Tuning a nanobody against an Ectobacillus nucleotidyltransferase family protein

The starting design was a nanobody of 118 residues, modeled against a nucleotidyltransferase family protein from Ectobacillus. All structures and binding outcomes described here were computed rather than measured.

Target sequence: MTDNEELFKKLQERAMDIKQFNVEQLGIFGSFARGDATETSDIDILVKFNDGHKKFKSYMGLKFYLEGLLGREVDLVTSESIRKEIQPHIKEDIRYVQGL

Starting design: QVQLQESGGGLVQAGGSLRLSCAGSGRIISDYAVAWFRQAPGKEREFVSSIEGDDGATVYRDSVKGRFTIARDNAANAVYLQMNSLKPEDTAVYYCAALDYARRKFYWGQGTQVTVSS

Computed backbone of the complex, before any changes:
């Protein structure tokens, strides 16, 4: 199993726990999605929270949970905060976690 | 860089009121989510309340609902916590924190002491 497939498997196995943070969609993009991550790369994660649930607590809670689960710094990007100039790169790379 | 400065703490009798202020400098914080946390001696820091920058939505811990109100004043580049009907168990150092979702940066203030006497 590749490092990318292991990452997705971990996240899919924890889908119920991730849903506790009011997550509608979760995707991986950037170097981990492309397969060119290094030992020091952060994991780039896009999150969409359920309507009305992007809150300080949910964001920080999810970030810390994922960092503990994955053993790596997580760069957590909300769908609402994406700047237009980087959206095409995210759409090109992104792979969504199923089961959410 | 943003710097956060809390003020408005002090000593008050039970049943009294205080208004805490969290003022931002170096950058406008109107788009940031801002939260108040508190830490009593020997206890872990705990969430009290938050206000979102985009839609102004608020969250409160259950023990303060109906007594505390969080509000934003963009003209002052500040967020306030109005604390009414204070109880001795509200005694703590209160910290504000700000979250810039776009830059993915998180900032703490220095803290302000609130002491509620019986």
């Amino acid at each position: 199993m590749t490092d990318n497939e292991e990452l997705f498997k971990k996240l899919q196995e924890r889908a119920m726990d991730i849903k506790q943070f009011n997550v509608e969609q979760l995707g991986i993009f950037g170097s981990f999605a492309r397969g060119d991550a290094t030992e020091t790369s952060d994991i780039d994660i896009l999150v969409k929270f359920n309507d009305g649930h992007k809150k300080f607590k949910s964001y920080m809670g999810l970030k810390f949970y994922l960092e503990g689960l994955l053993g790596r710094e997580v760069d957590l990007v909300t769908s609402e905060s994406i700047r237009k100039e980087i959206q095409p790169h995210i759409k090109e790379d992104i792979r969504y976690v199923q089961g959410l | 860089q943003v710097q956060l400065q809390e003020s408005g703490g002090g000593l008050v009798q039970a049943g009294g009121s205080l208004r805490l202020s969290c003022a931002g400098s170096g950058r406008i914080i109107s788009d940031y989510a801002v939260a108040w946390f508190r830490q009593a001696p020997g206890k872990e820091r705990e969430f009290v309340s938050s206000i979102e920058g985009d839609d102004g939505a608020t969250v409160y811990r259950d023990s303060v609902k109906g007594r505390f109100t969080i509000a934003r004043d963009n003209a002052a580049n500040a967020v306030y916590l109005q604390m009414n009907s204070l109880k001795p168990e509200d005694t703590a150092v209160y910290y504000c924190a700000a979250l810039d979702y776009a830059r993915r940066k998180f900032y703490w203030g220095q803290g302000t002491q609130v002491t509620v006497s019986s």

Residues are numbered sequentially along each chain, not by an antibody convention. The interface centered on target F56, a helix residue surrounded by binder A33 and A35 in CDR1, F37 in the framework, S50 in CDR2, and A97, L99 and F106 in CDR3. Binder E52 and Y101 both hydrogen bonded to its backbone. CDR2 also met target K54 and K55, framework F47 lay against target K57, and CDR3 covered target Y59 and M60 and reached the strand bearing D75 and V77. Each trial altered the best design so far, called the parent sequence, and was compared with it.

Trial 1 changed A to D at position 102, and the variant was predicted to be worse than the parent sequence. This CDR3 alanine only grazed target S81, and aspartate did no more. A carboxylate is costly to draw out of water, and here it may have paid that cost without finding a partner.

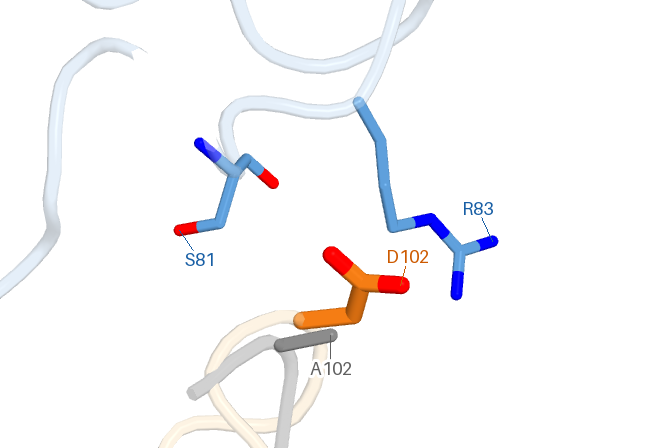
A to D at position 102 near target S81 and R83, with the old side chain gray, the new one orange and target residues blue. In every panel, a dashed line is a polar contact in that particular model; the text follows the consensus of the predictions, so the two can differ.

Trial 2 changed Y to F at position 101. In the modeled complex, the variant bound far less favorably than the parent sequence. The CDR3 tyrosine had rested on target Y59 and hydrogen bonded to the backbone of target F56, whereas the variant could not be placed reliably. Phenylalanine keeps the ring and lacks only the hydroxyl, which suggested that this hydrogen bond was an important anchor.

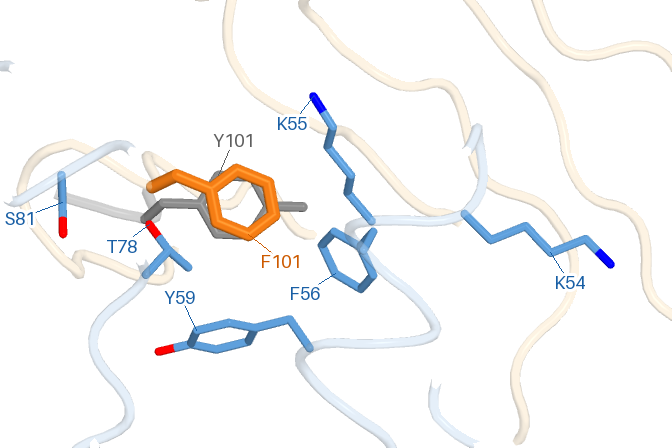
Y to F at position 101, with target F56, Y59 and S81.

Trial 3 changed E to Y at position 52, and predicted affinity fell sharply. The CDR2 glutamate had lain against target K55 while hydrogen bonding to the backbone of target F56. With tyrosine, no dependable binding arrangement emerged. A carboxylate suits a backbone amide beside a lysine, and a bulky neutral ring probably could not reproduce that fit.

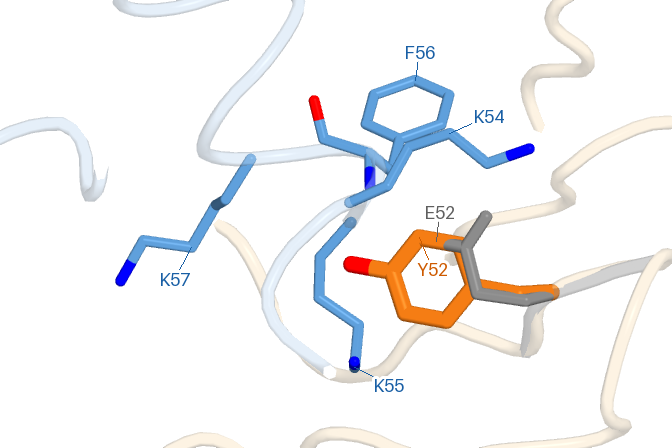
E to Y at position 52, laid onto the parent's pose beside target K54, K55, F56 and K57.

Trial 4 changed A to S at position 57, which was predicted to make the nanobody a more potent binder. The CDR2 alanine had simply touched target K55, but serine formed a hydrogen bond to it. Elsewhere, binder R104 shifted its packing from target D75 to L76. The added hydroxyl plausibly helped by giving the lysine a polar partner with little extra bulk. This variant became the parent sequence.

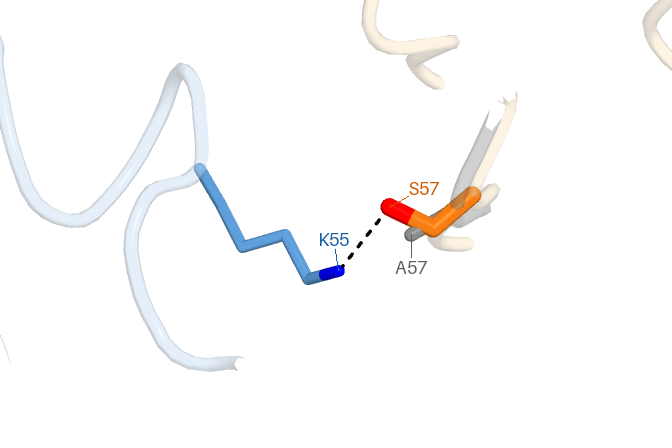
A to S at position 57, beside target K55.

Trial 5 changed V to M at position 34, and the variant was expected to associate less readily than the parent sequence. Neither residue at this CDR1 position kept contact with the target, and the only gain was binder S50 settling against target F56. The contacts did not explain the loss, although this side chain usually points into a nanobody's core, where methionine might fit less well.

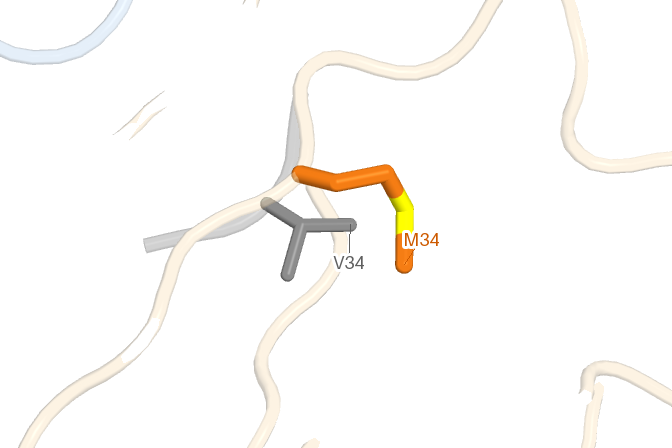
V to M at position 34, with no target residue close enough to draw.

Trial 6 made three CDR2 changes: G to S at position 53, G to D at position 56 and S to A at position 57. So changed, the binder was predicted to bind less strongly. Positions 53 and 56 had no lasting target contact before or after, while alanine gave up the hydrogen bond to target K55. Binder D54 lost its salt bridge to target K54, and binder V59 moved from target K55 to K54. Target F56 lost contact with binder A97 and gained it with S50. A looser hold on the two lysines was a likely cause, but no single change could be blamed.

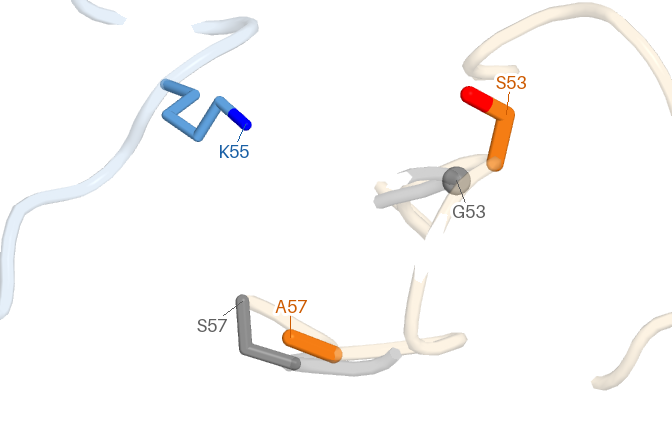
S to A at position 57 and G to S at position 53, with target K55.

Trial 7 changed A to D at position 102, now in the design carrying S57. The prediction was worse than for the parent sequence. Alanine had brushed target S81 and R83, and aspartate kept only the faint contact with S81. Despite the nearby arginine, no salt bridge formed, so the charge again seemed to go uncompensated.

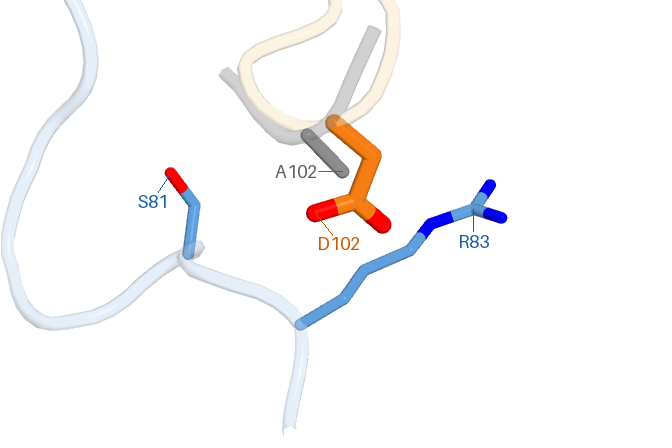
A to D at position 102, with target S81 and R83.

Trial 8 changed Y to G at position 101, and modeled binding was far less favorable. The tyrosine had lain against target K54 and Y59 and bonded to the backbone of target F56. The glycine variant had no trustworthy placement. Removing the side chain presumably sacrificed both packing and hydrogen bonding, and may also have loosened CDR3.

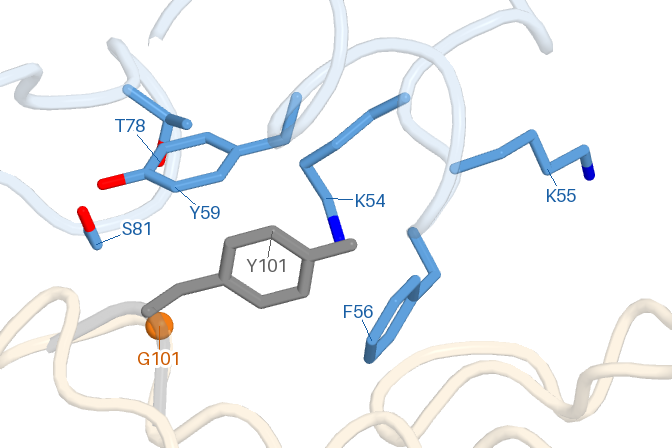
Y to G at position 101, laid onto the parent's pose near target K54, F56 and Y59.

Trial 9 combined I to S at position 28, G to S at position 53 and A to D at position 102. Predicted affinity rose. Positions 28 in CDR1 and 53 in CDR2 made no sustained target contact in either form. At position 102, however, alanine's glancing contacts gave way to a hydrogen bond with target S81, along with packing and a salt bridge with target K84. Binder S50 also gained packing against target F56 as A33 lost it.

The aspartate now had partners suited to its charge, which it had lacked in both trials where it came alone. The accompanying changes may have altered how the loops sat, but their separate contributions were not isolated. All three were carried into the new parent sequence.

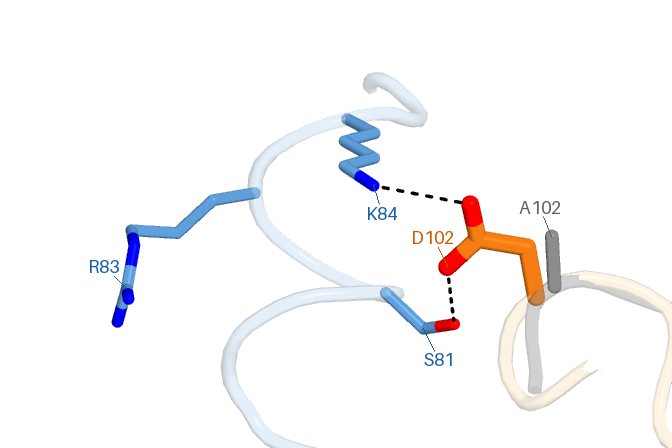
A to D at position 102, with target S81, R83 and K84.

Trial 10 changed R to Y at position 104, which was predicted to leave the binder far less potent. This CDR3 arginine had formed a salt bridge with target D75 and leaned on target V77. The variant's position on the target was uncertain. Tyrosine can offer packing but no positive charge, so losing the ion pair was a reasonable explanation.

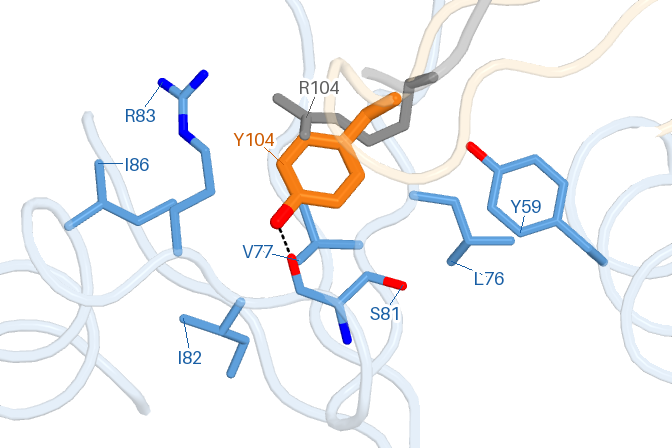
R to Y at position 104, with target Y59, L76, V77 and R83.

Trial 11 changed Y to L at position 32, and the variant was expected to associate more readily than the parent sequence. Neither side chain at this CDR1 position engaged the target steadily, so the effect appeared indirect. Binder F37 gained contact with target M60, and binder F106 with target Y59 and K63. Meanwhile, binder S50 lost its packing against target F56, as did binder L99 against target M60. The smaller leucine may have let the neighboring loops settle so that the two phenylalanines covered the target helix better. The change was kept.

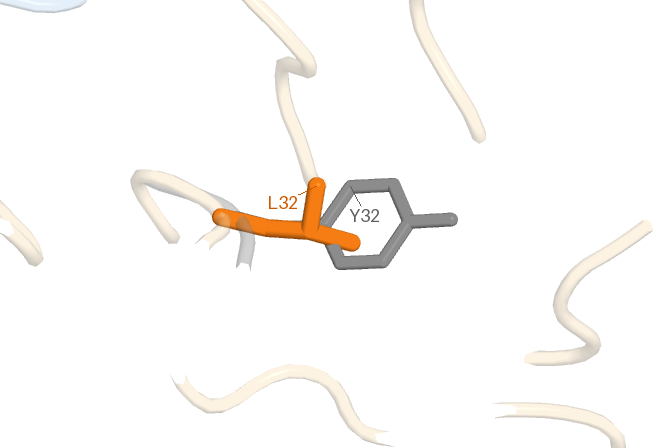
Y to L at position 32, with no target residue close enough to draw.

Trial 12 changed A to G at position 33. With this change, the binder was predicted to bind far less strongly. The CDR1 alanine had only skimmed target F56, yet the glycine variant yielded no reliable complex. So light a contact hardly explained the loss, and glycine's flexibility may have unsettled the rim of the pocket.

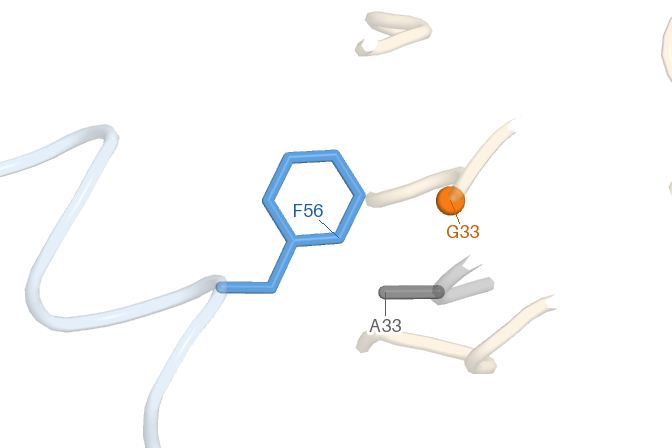
A to G at position 33, beside target F56.

Trial 13 combined E to D at position 52, S to T at position 57 and L to E at position 99. The predicted result was far worse than the parent sequence. Binder E52 had touched target K55 and bonded to the F56 backbone, binder S57 had bonded to target K55, and binder L99 had covered target F56 and Y59. The variant could not be positioned with confidence. Aspartate shortens the carboxylate's reach, threonine adds a branch, and glutamate puts charge against aromatic rings. Any of these could have contributed.

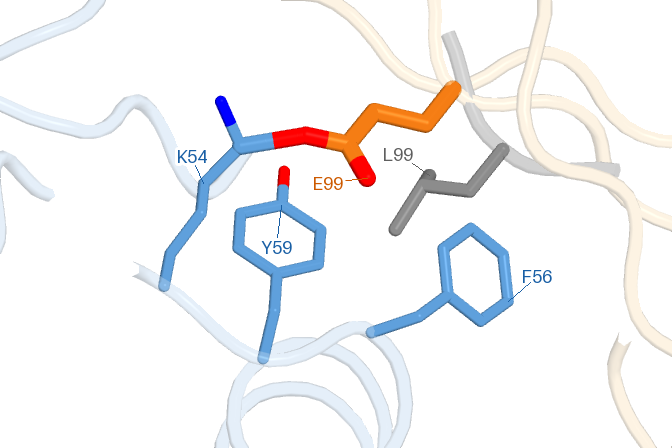
L to E at position 99, with target K54, F56 and Y59.

Trial 14 changed A to L at position 33, and the modeled variant bound far less favorably. Where alanine had lightly touched target F56, leucine gave no credible arrangement, perhaps because it crowded the pocket. Together with the glycine result, this suggested that the position needed a side chain, but a very small one.

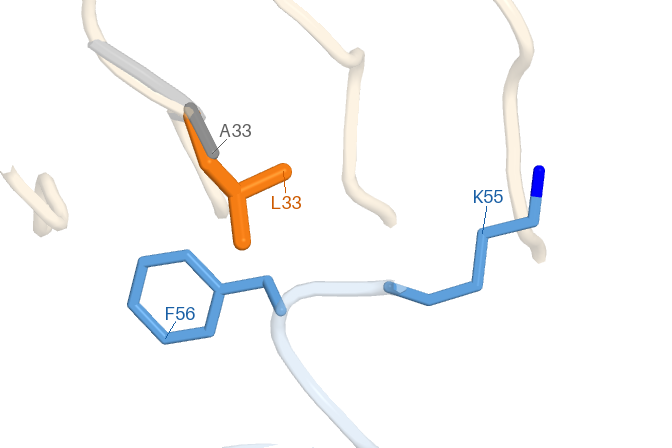
A to L at position 33, laid onto the parent's pose beside target K55 and F56.

Trial 15 changed A to D at position 97, and predicted affinity dropped steeply. Alanine at the base of CDR3 had sat against target F56, which aspartate scarcely reached. Binder F37 lost target M60 and binder D54 lost its salt bridge to target K54, although binder S50 regained contact with target F56. The nonpolar pocket probably could not accommodate a charge.

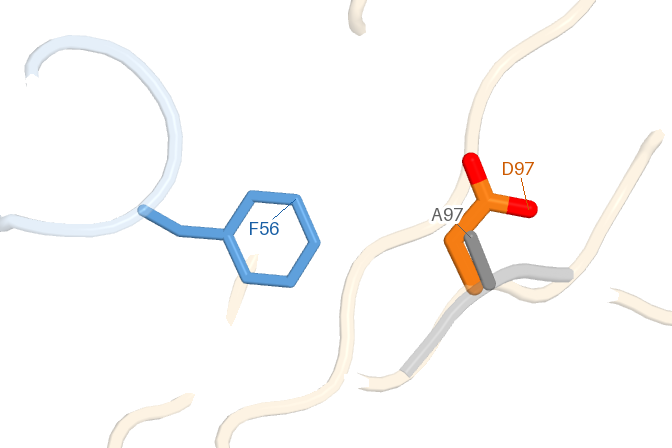
A to D at position 97, beside target F56.

Trial 16 made three CDR3 changes: A to M at position 98, Y to R at position 101 and F to V at position 106. Together they were predicted to make binding far weaker. Position 98 only grazed target F56 in either form. Arginine at 101 kept a backbone hydrogen bond to target S81 but lost the tyrosine's contacts with target K54, F56 and Y59. Valine at 106 touched only target M60, where phenylalanine had also spanned F56, Y59 and K63.

Binder D54 lost its salt bridge, A97 its packing and D102 its hydrogen bond, while binder W108 gained contact with target F64. Removing two aromatic side chains likely undermined the interface, though the changes were not separated.

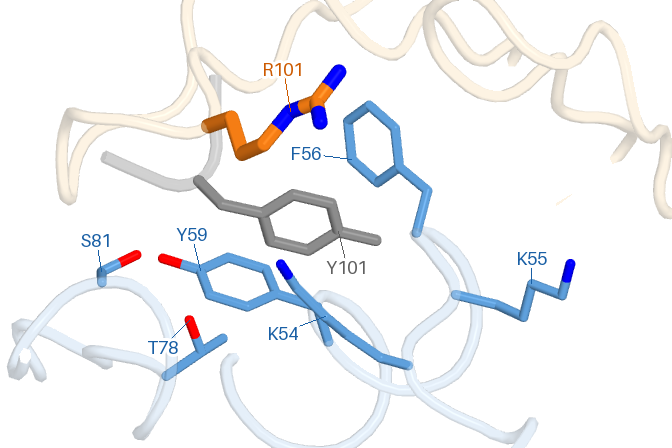
Y to R at position 101, with target K54, F56, Y59 and S81.

The best design overall was the one from trial 11. It carried I to S at position 28, Y to L at position 32, G to S at position 53, A to S at position 57 and A to D at position 102. Its interface was modeled with confidence, and it was predicted to bind far better than the starting design.

Final design: QVQLQESGGGLVQAGGSLRLSCAGSGRSISDLAVAWFRQAPGKEREFVSSIESDDGSTVYRDSVKGRFTIARDNAANAVYLQMNSLKPEDTAVYYCAALDYDRRKFYWGQGTQVTVSS

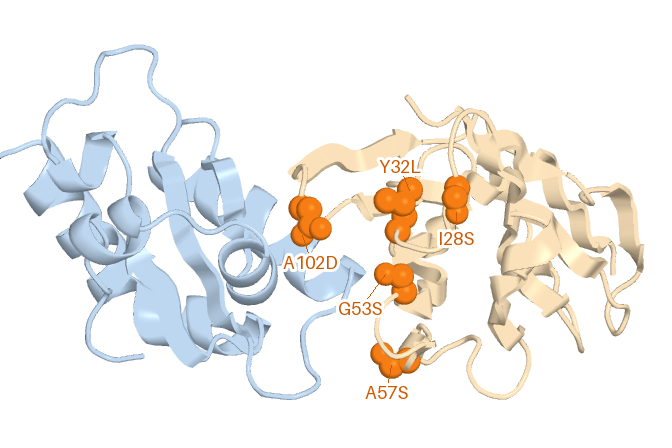
The final complex, with the target pale blue, the binder pale orange and side chains that differ from the start as orange spheres.

Against this target, the predictions favored a nonpolar pocket around target F56, built from small binder residues at A35 and A97 and larger ones at F37, L99 and F106, with alanine at position 33 on its edge. They favored keeping binder E52 and Y101 to hydrogen bond with the target backbone there. Around that center, they favored matched polar pairs: binder D54 with target K54, binder S57 with target K55, and binder R104 with target D75. Aspartate at 102 was favored only alongside serines at 28 and 53, where it reached target S81 and K84, and leucine at 32 appeared to help indirectly. The changes to avoid, by these predictions, were charge in the pocket, a larger or smaller residue at 33, tyrosine at 52 or 104, and replacement of Y101, even by phenylalanine.